# Design review: a nanobody against a DUF2584 domain-containing protein

The target was a DUF2584 domain-containing protein from the Terrabacteria group.

Target sequence: MGMPCEVNSILKLKPTQGYPTALKPEHSYIGQKEGYRLFPIDVPIPLVDQAWMAHADVIITKLTWAEGVTHLEFKLARLYPSPFSVKG

Starting nanobody: QLQLVESGGGLVQAGGSLRLSCTASGFAAAMGWFRQGPGKEREFVASILWDGDNKYYADSVKGRFTISRDNAKNTLYLQMNSLKSEDTAVYYCAARGPGYDIGSTDPSEYKYWGKGTRVTVSS

In silico complex, binder last:
């Protein structure tokens, strides 16, 4: 890939950033990340926990930048049958 | 540390309208209204996200109550129309941070609470 942009292809969240307390398909959640960040909108991306494990696809439906923070609304699209590591 | 202050409660006749307000001291990812009637447990009324687009209502108030927020004023509103005697309660403003289901009606998922404002609907 020759593009230098910081478009994230995963949504990694710590619990304090809004990793969902329970993963429920078709339910929506709020996350936040410090700084103003870009994420794909309206397409499935992996939801990744603090340990770099992906458990589900999510679809980010809205990004809001306020007070130095990126606020994300996202829907849990599906749970994976088995979690997998995204750190290779 | 997040403070919520409700206002707008009062006495109103059945069929009337009332608008509740709640001023927050800072950012809240989701805010909502709960109520507690005499001798009853606290129950969910409505909730809304920061963006103003995602709104959720208890079945008992759908079509009669409208939740909204004004982010420039950090203020949450509840417009209550077609009031019934069953709507008599103390109404509480509540807020929560990220990580919980946006549509959750469970009061245990709300970390911050106001002191409440009383609404009395006379017949």
């Amino acid at each position: 890939m020759g593009m230098p942009c910081e478009v994230n292809s995963i949504l990694k969240l710590k619990p304090t950033q809004g990793y969902p307390t329970a993963l429920k398909p078709e339910h929506s959640y709020i996350g936040q990340k410090e700084g103003y960040r870009l994420f794909p909108i309206d397409v499935p991306i992996p939801l990744v926990d603090q340990a770099w494990m992906a458990h589900a696809d999510v679809i980010i439906t809205k990004l809001t930048w306020a007070e130095g923070v990126t606020h994300l609304e996202f829907k849990l699209a599906r749970l994976y049958p088995s979690p997998f590591s995204v750190k290779g | 540390q997040l403070q919520l202050v409700e206002s707008g409660g009062g006495l109103v006749q059945a069929g009337g309208s009332l608008r509740l307000s709640c001023t927050a001291s800072g950012f809240a990812a989701a805010m909502g209204w709960f109520r507690q009637g005499p001798g009853k447990e606290r129950e969910f009324v409505a909730s809304i996200l920061w963006d103003g687009d995602n709104k959720y209502y208890a079945d008992s108030v759908k079509g009669r109550f409208t939740i909204s927020r004004d982010n420039a004023k950090n203020t949450l509103y509840l417009q209550m129309n077609s009031l019934k005697s069953e709507d008599t309660a103390v109404y509480y403003c509540a807020a929560r941070g990220p990580g919980y289901d946006i549509g959750s009606t469970d009061p245990s998922e709300y970390k911050y609470w106001g002191k409440g404002t009383r609404v009395t609907v006379s017949s």

All structures and binding changes were computed, not measured, and reflect how a structure prediction model scored each variant's interface.

## The CDR3 loop

Round 1 made P98L in the binder's CDR3 loop (numbering is sequential along each chain). Pro98 had rested against target Gln17, Gly18, Ile30, Gly31 and Gln32. The modelled interface improved, and this variant became the reference, the design on which mutations were made and judged. Leu98 kept all those partners except Gly31, although binder Gly99 lost a backbone hydrogen bond to target Ile30. Leucine may have fitted this patch better, but the contacts alone did not explain the gain.

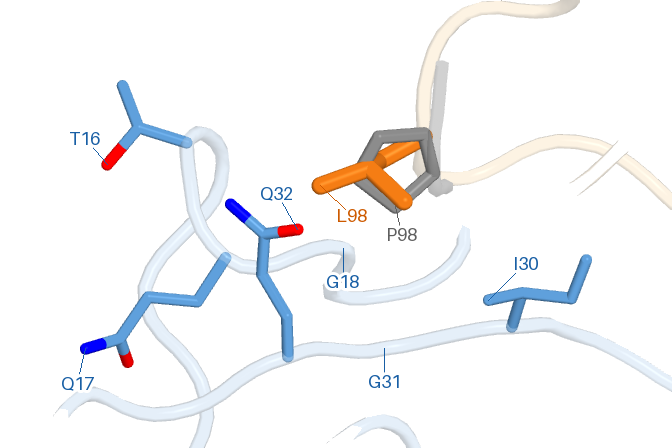
P98L, with the old side chain gray, the new one orange, and target residues including Gln17, Ile30 and Gln32 blue. Throughout, dashed lines are the polar contacts of just the one model drawn; some don't hold up in repeat predictions, and the text doesn't count them.

Round 2 tried G99Y, replacing a glycine whose backbone hydrogen-bonded to target Thr21. The variant was far inferior by the score. The model could not place it reliably, perhaps because the loop lay too close to the target to admit a ring.

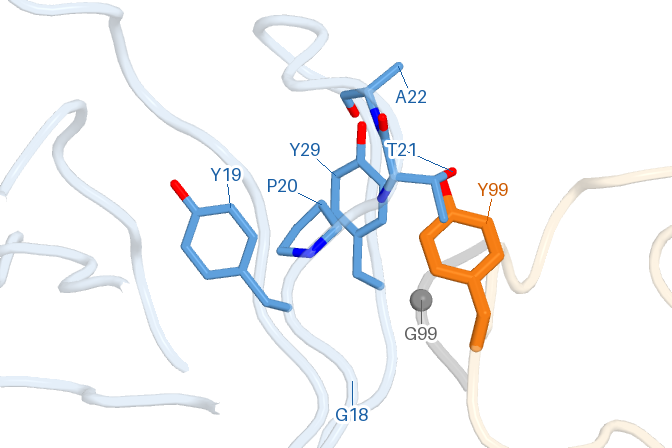
G99Y laid onto the earlier pose, near target Tyr19, Pro20 and Thr21.

Round 3 put a smaller residue at the same contact with target Thr21, through G99N. It was predicted to be harmful. Asn99 kept a backbone bond to Thr21, touched target Gly18 and Tyr19, and hydrogen-bonded to the backbone of Pro15 and Tyr19. These additions apparently could not make up for losing glycine's compactness or backbone freedom.

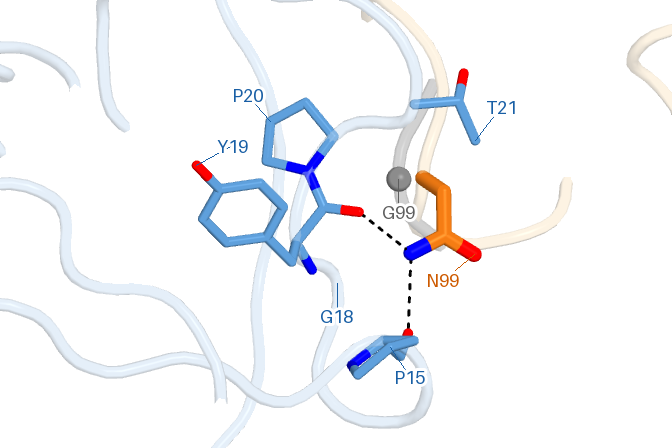
G99N beside target Pro15, Gly18, Tyr19 and Thr21.

## Contacts across the three loops

Round 4 combined N54D/L98H. Binder Asn54 had hydrogen-bonded to target Glu73, while Leu98 covered the patch around target Ile30. The modelled interface deteriorated, and the pose became uncertain. Repulsion between aspartate and Glu73, or histidine's greater polarity, could have been responsible.

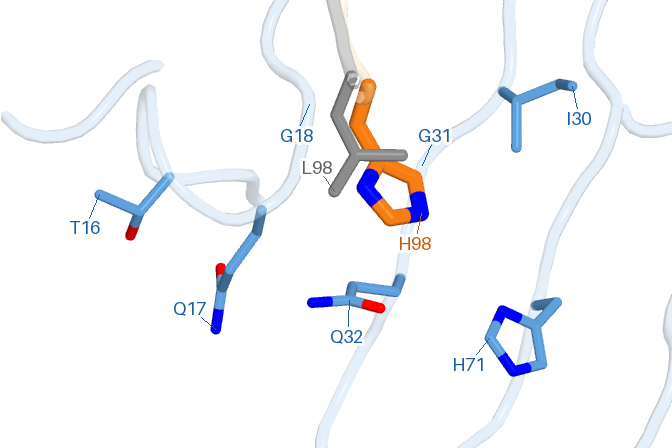
L98H among target Gln17, Ile30, Gln32 and His71.

Round 5 tested W50R/D101N. Trp50 had grazed target Thr64 and Ala66, and Asp101 had lain against target His27 and hydrogen-bonded to it. The pair was inferior by the score. Arg50 found no lasting partner, while Asn101 stayed against His27 but bonded to the backbone of target Ser28 instead. Other contacts shifted too, including loss of the bond between binder Asn54 and target Glu73, so the cause remained unclear.

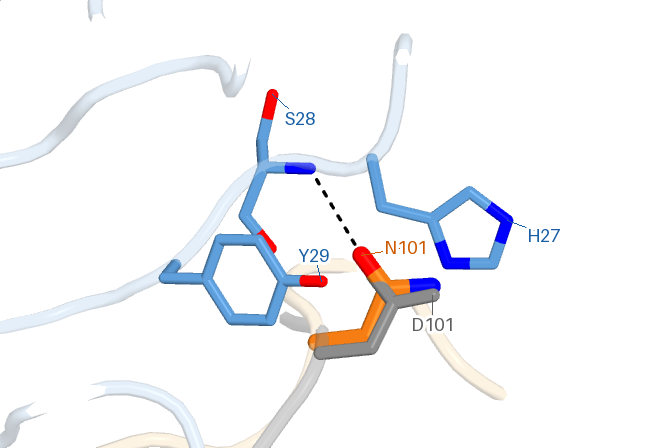
D101N beside target His27, Ser28 and Tyr29.

Round 6 introduced F27Y/D51E. Binder Phe27 had touched target His71, and Asp51 had formed a salt bridge with target Lys62 while lying near the like-charged Glu73. The pair was predicted to be harmless but brought no gain and was not kept. Tyr27 still met His71. Glu51 touched Lys62 but lost both the bridge and the close approach to Glu73, changes that may have cancelled.

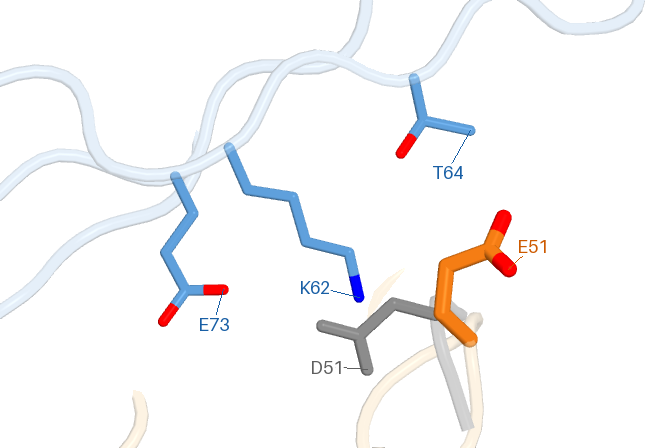
D51E with target Lys62, Thr64 and Glu73.

## The target strand around Ile30

Round 7 paired L98H/I102L. Both original residues had touched target Ile30, and Ile102 had also lain along Ser28 and Tyr29, with a backbone hydrogen bond to Ser28. The modelled interface deteriorated sharply, leaving no dependable pose. Disturbing two nonpolar contacts on one strand may have been too much, though neither mutation was tested alone.

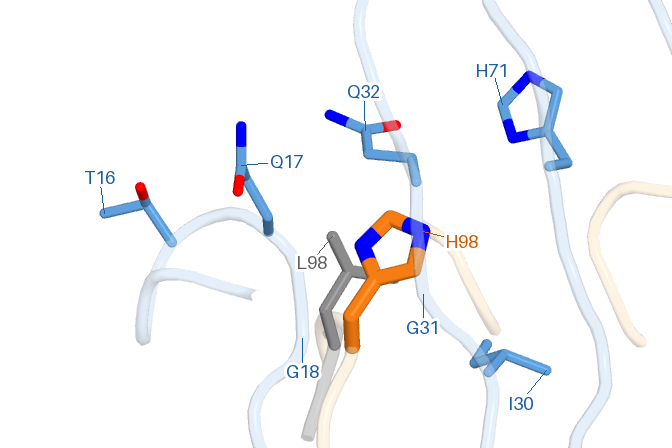
L98H near target Gln17, Gly18, Ile30 and Gln32.

Round 8 made G99L at the binder's backbone contact with target Thr21. This was predicted to be very harmful, and the nanobody's placement was unreliable. With aromatic, polar and aliphatic replacements all inferior, the position probably depended on having no side chain.

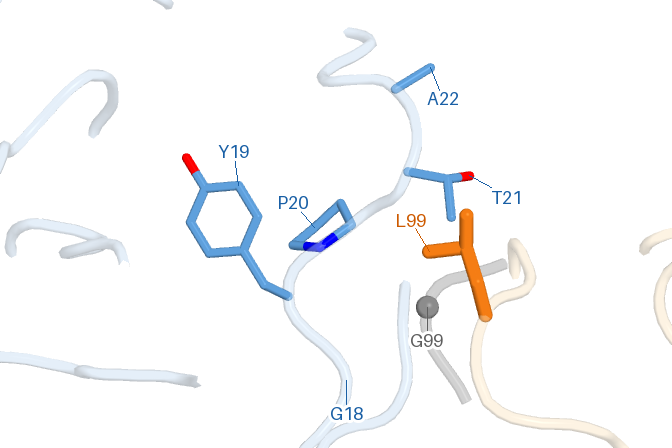
G99L superimposed on the earlier pose, beside target Gly18 through Ala22.

In round 9, L49S shortened a binder leucine that leaned on target Ile30. The variant was inferior by the score and gave no trustworthy contacts. Small, polar serine probably could not cover the hydrophobic isoleucine as leucine had.

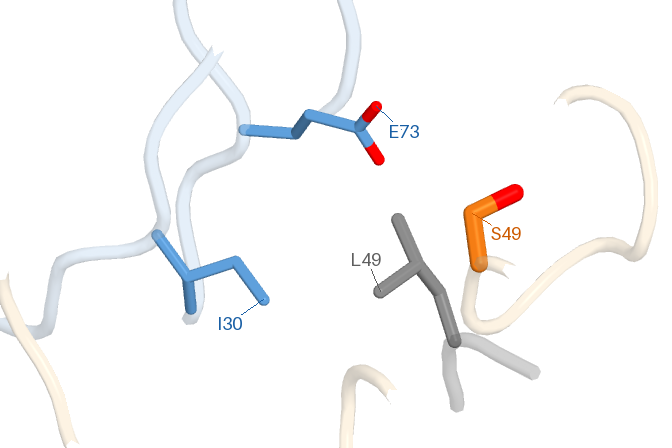
L49S with target Ile30 and Glu73.

Round 10 applied L98D/Y100N to residues that had rested on the target's Ile30 patch and Thr21, respectively. The result was far inferior by the score, and the model settled on no clear arrangement. The cost of burying aspartate's charge was one plausible cause, and loss of the tyrosine ring another.

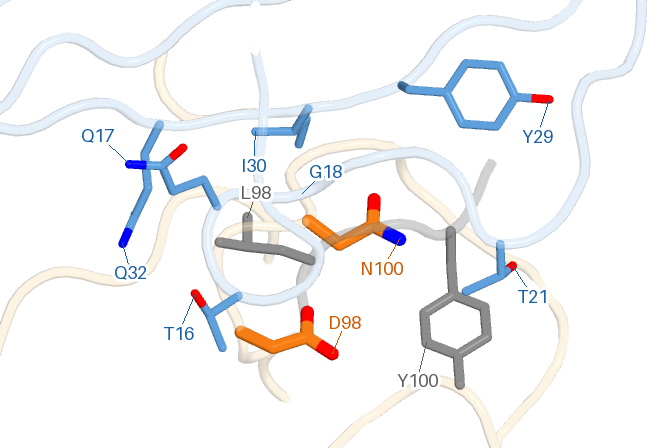
L98D/Y100N laid onto the earlier pose, near target Gln17, Thr21 and Ile30.

Round 11 tried L49I/Y110F. Leu49 had contacted target Ile30, whereas Tyr110 had no persistent target partner. The modelled interface improved, and both mutations entered the reference. Ile49 still touched Ile30, and Phe110 remained unengaged. A better fit of the branched side chain or an indirect effect on CDR3 was possible, but the unchanged contacts offered no explanation.

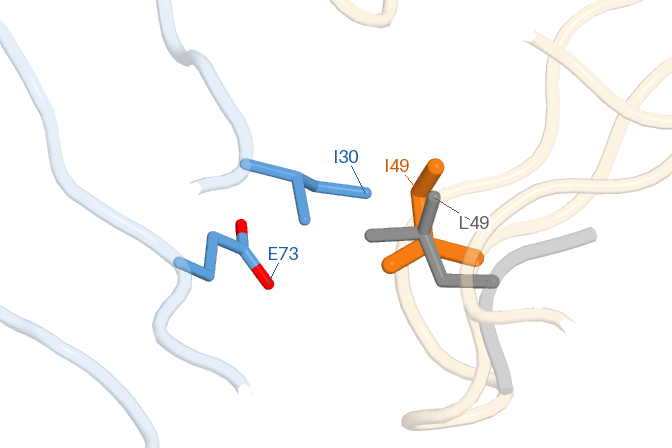
L49I beside target Ile30 and Glu73.

Round 12 made L98Y, where leucine had met target Gln17, Gly18, Ile30 and Gln32. The mutation was predicted to be harmful. Tyr98 kept those partners and added Gly31, just the set that proline had touched. Leucine was superior to both, which suggested that shape mattered more than reach.

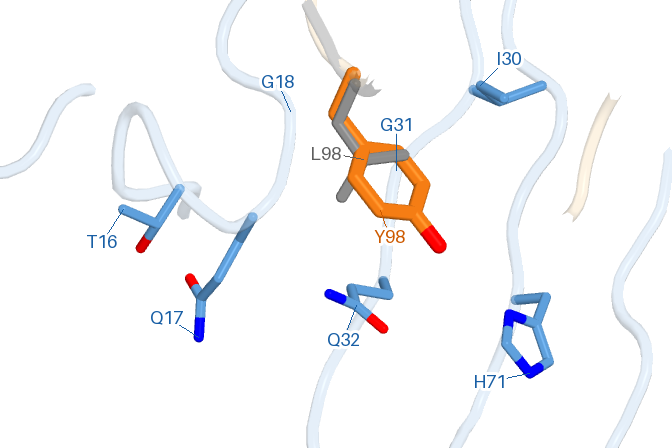
L98Y among target Gln17, Gly18, Ile30, Gly31 and Gln32.

Round 13 combined G99H/I102S. Gly99 had bonded to target Thr21, and Ile102 had run along the target strand from Ser28 to Ile30. The modelled interface deteriorated greatly, with no credible pose to inspect. This agreed with the earlier replacements of Gly99, although serine's smaller nonpolar surface could also have contributed.

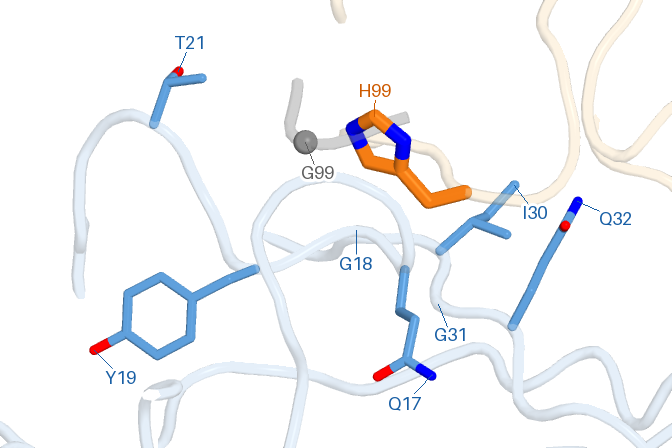
G99H overlaid on the earlier pose, near target Gly18, Tyr19, Thr21 and Ile30.

Round 14 tested F27N/I102Y. Binder Phe27 had touched target Ala66 and His71, and Ile102 had covered target Ser28 through Ile30. The pair was inferior by the score. Tyr102 preserved the strand contacts and added a hydrogen bond to target Glu73, but Asn27 only brushed target Glu67, and binder Asp51 stopped packing against target Lys62. The lost packing may have outweighed the new bond.

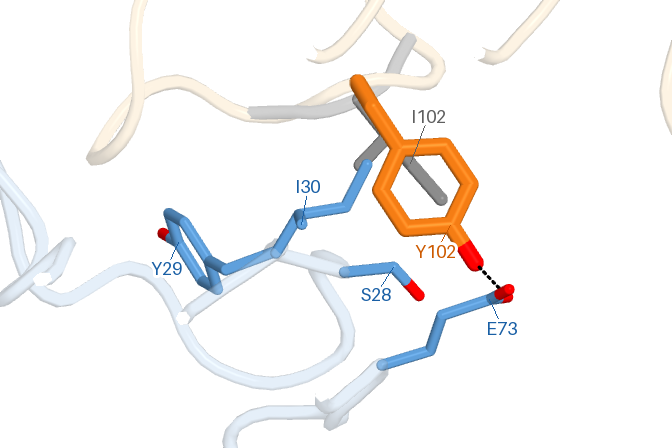
I102Y with target Ser28, Tyr29, Ile30 and Glu73.

Round 15 introduced A30Y/D101T. Binder Ala30 had skimmed target Ile30, and Asp101 had hydrogen-bonded to target His27. The modelled interface held about level, so the reference stood. Tyr30 remained peripheral, and binder Asp51 again lost its packing against target Lys62. Thr101 gave up the hydrogen bond but rested on target His27 and Tyr29, possibly an even exchange.

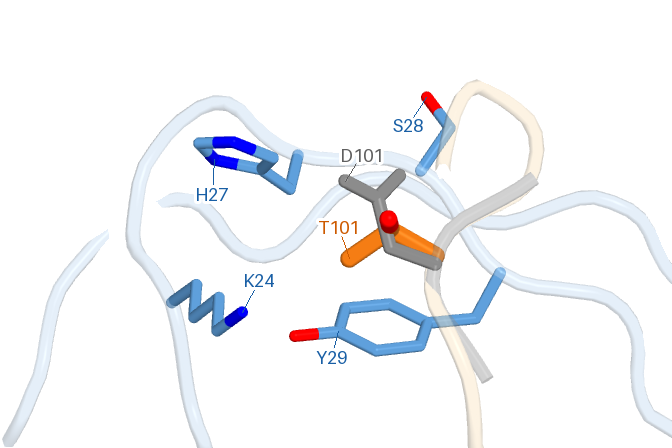
D101T near target Lys24, His27, Ser28 and Tyr29.

## Target Lys62, Glu73 and the periphery

Round 16 made N54K, replacing the asparagine that hydrogen-bonded to target Glu73. The variant was far superior by the score and became the reference. Lys54 formed a salt bridge with Glu73, and its positive charge probably suited a region crowded with acids, including binder Asp51 and Asp53. That reading also fitted the inferior pair containing N54D. Among other shifts, Asp53 replaced Asp51 as the acid close to Glu73, and binder Asp101 gained a bond to the backbone of target Ser28.

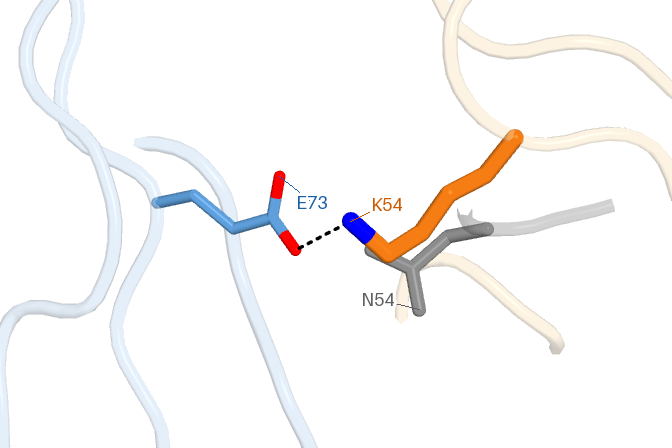
N54K beside target Glu73.

Round 17 tried K111Q at a binder lysine with no regular target contact. It was predicted to be neutral and was not carried forward. Gln111 found no partner either, so the charge there probably mattered little.

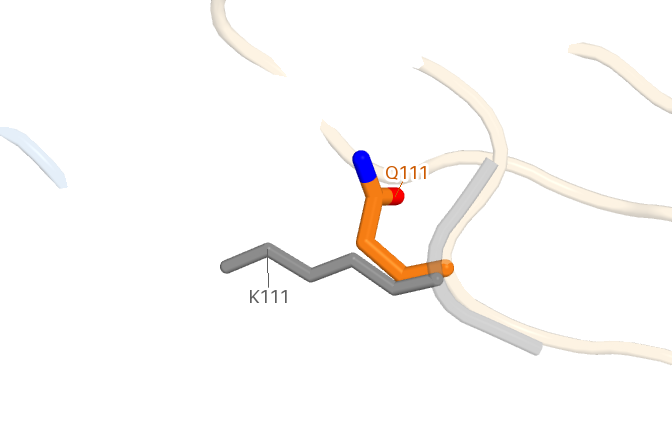
K111Q, with no target residue close enough to be drawn.

Round 18 made I102Q, where isoleucine now touched target Glu73 as well as Ser28, Tyr29 and Ile30. The modelled interface deteriorated severely. Gln102 lost the Glu73 contact, yet kept the strand contacts and added a hydrogen bond to the Tyr29 backbone. That bond likely did not repay the cost of removing an amide from water in place of a hydrophobic side chain.

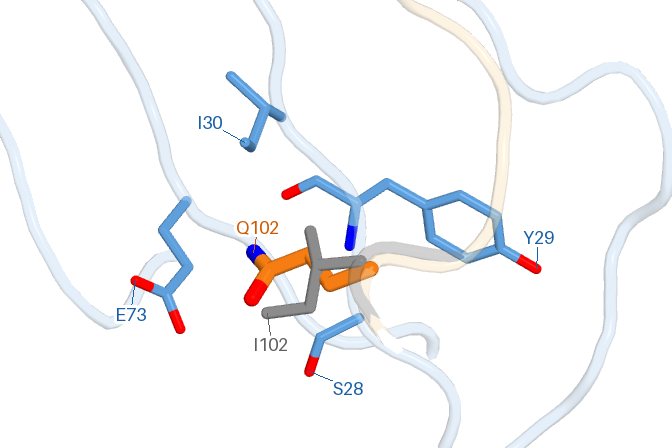
I102Q alongside target Ser28, Tyr29, Ile30 and Glu73.

Round 19 paired D53S/R96A. Asp53 had made a salt bridge with target Lys62 while sitting near Glu73, and Arg96 had no stable target contact. The pair was predicted to be helpful and was kept. Ser53 only grazed Lys62, and Ala96 stayed unengaged. CDR3 also shifted, with Gly99 trading its bond to the backbone of target Thr21 for one to Ile30. Relief of repulsion from Glu73 or resettling of the loop could have helped, and neither mutation could be credited alone.

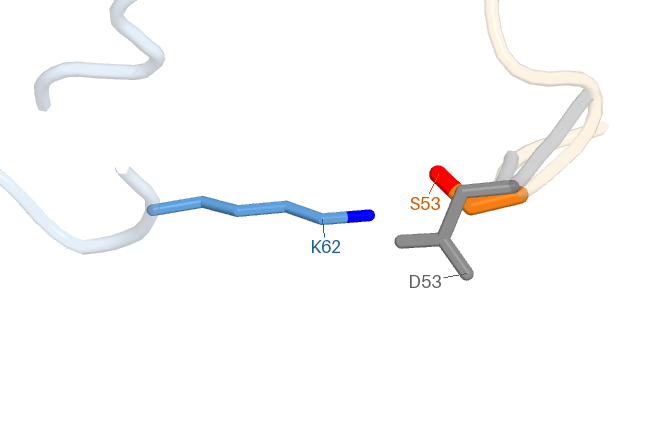
D53S beside target Lys62.

## The whole interface

The best design carried L49I/D53S/N54K/R96A/P98L/Y110F. It was far superior to the starting nanobody by the score, and its interface was predicted with confidence.

Final sequence: QLQLVESGGGLVQAGGSLRLSCTASGFAAAMGWFRQGPGKEREFVASIIWDGSKKYYADSVKGRFTISRDNAKNTLYLQMNSLKSEDTAVYYCAAAGLGYDIGSTDPSEFKYWGKGTRVTVSS

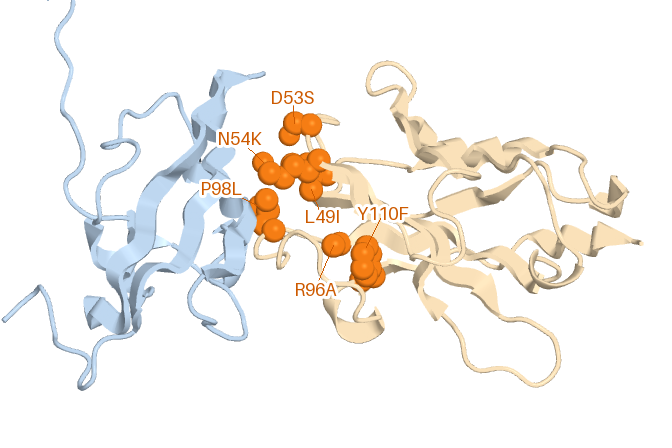
The final complex, with the target pale blue, the binder pale orange and side chains that differ from the start as orange spheres.

The predictions favored a binder that covered target Ile30 and its strand with aliphatic side chains: Ile49, Leu98 and Ile102. In the final model, binder Gly99 and Tyr100 made backbone hydrogen bonds to target Ile30, and Ile102 made one to Ser28. Complementary charges surrounded this core. Binder Lys54 opposite target Glu73 had the clearest support, while binder Asp51 and Asp101 bridged to target Lys62 and Lys24, although each had been replaced in an earlier pair without net cost. An aromatic residue at binder position 27, against target His71, also appeared worth keeping.

The predictions disfavored every replacement tried for Gly99, as well as serine at 49, tyrosine at 98 and glutamine at 102. Histidine or aspartate at 98 and aspartate at 54 were also suspect, though seen only in pairs. Above all, they favored keeping the glycine and the nonpolar core over trading either for extra hydrogen bonds.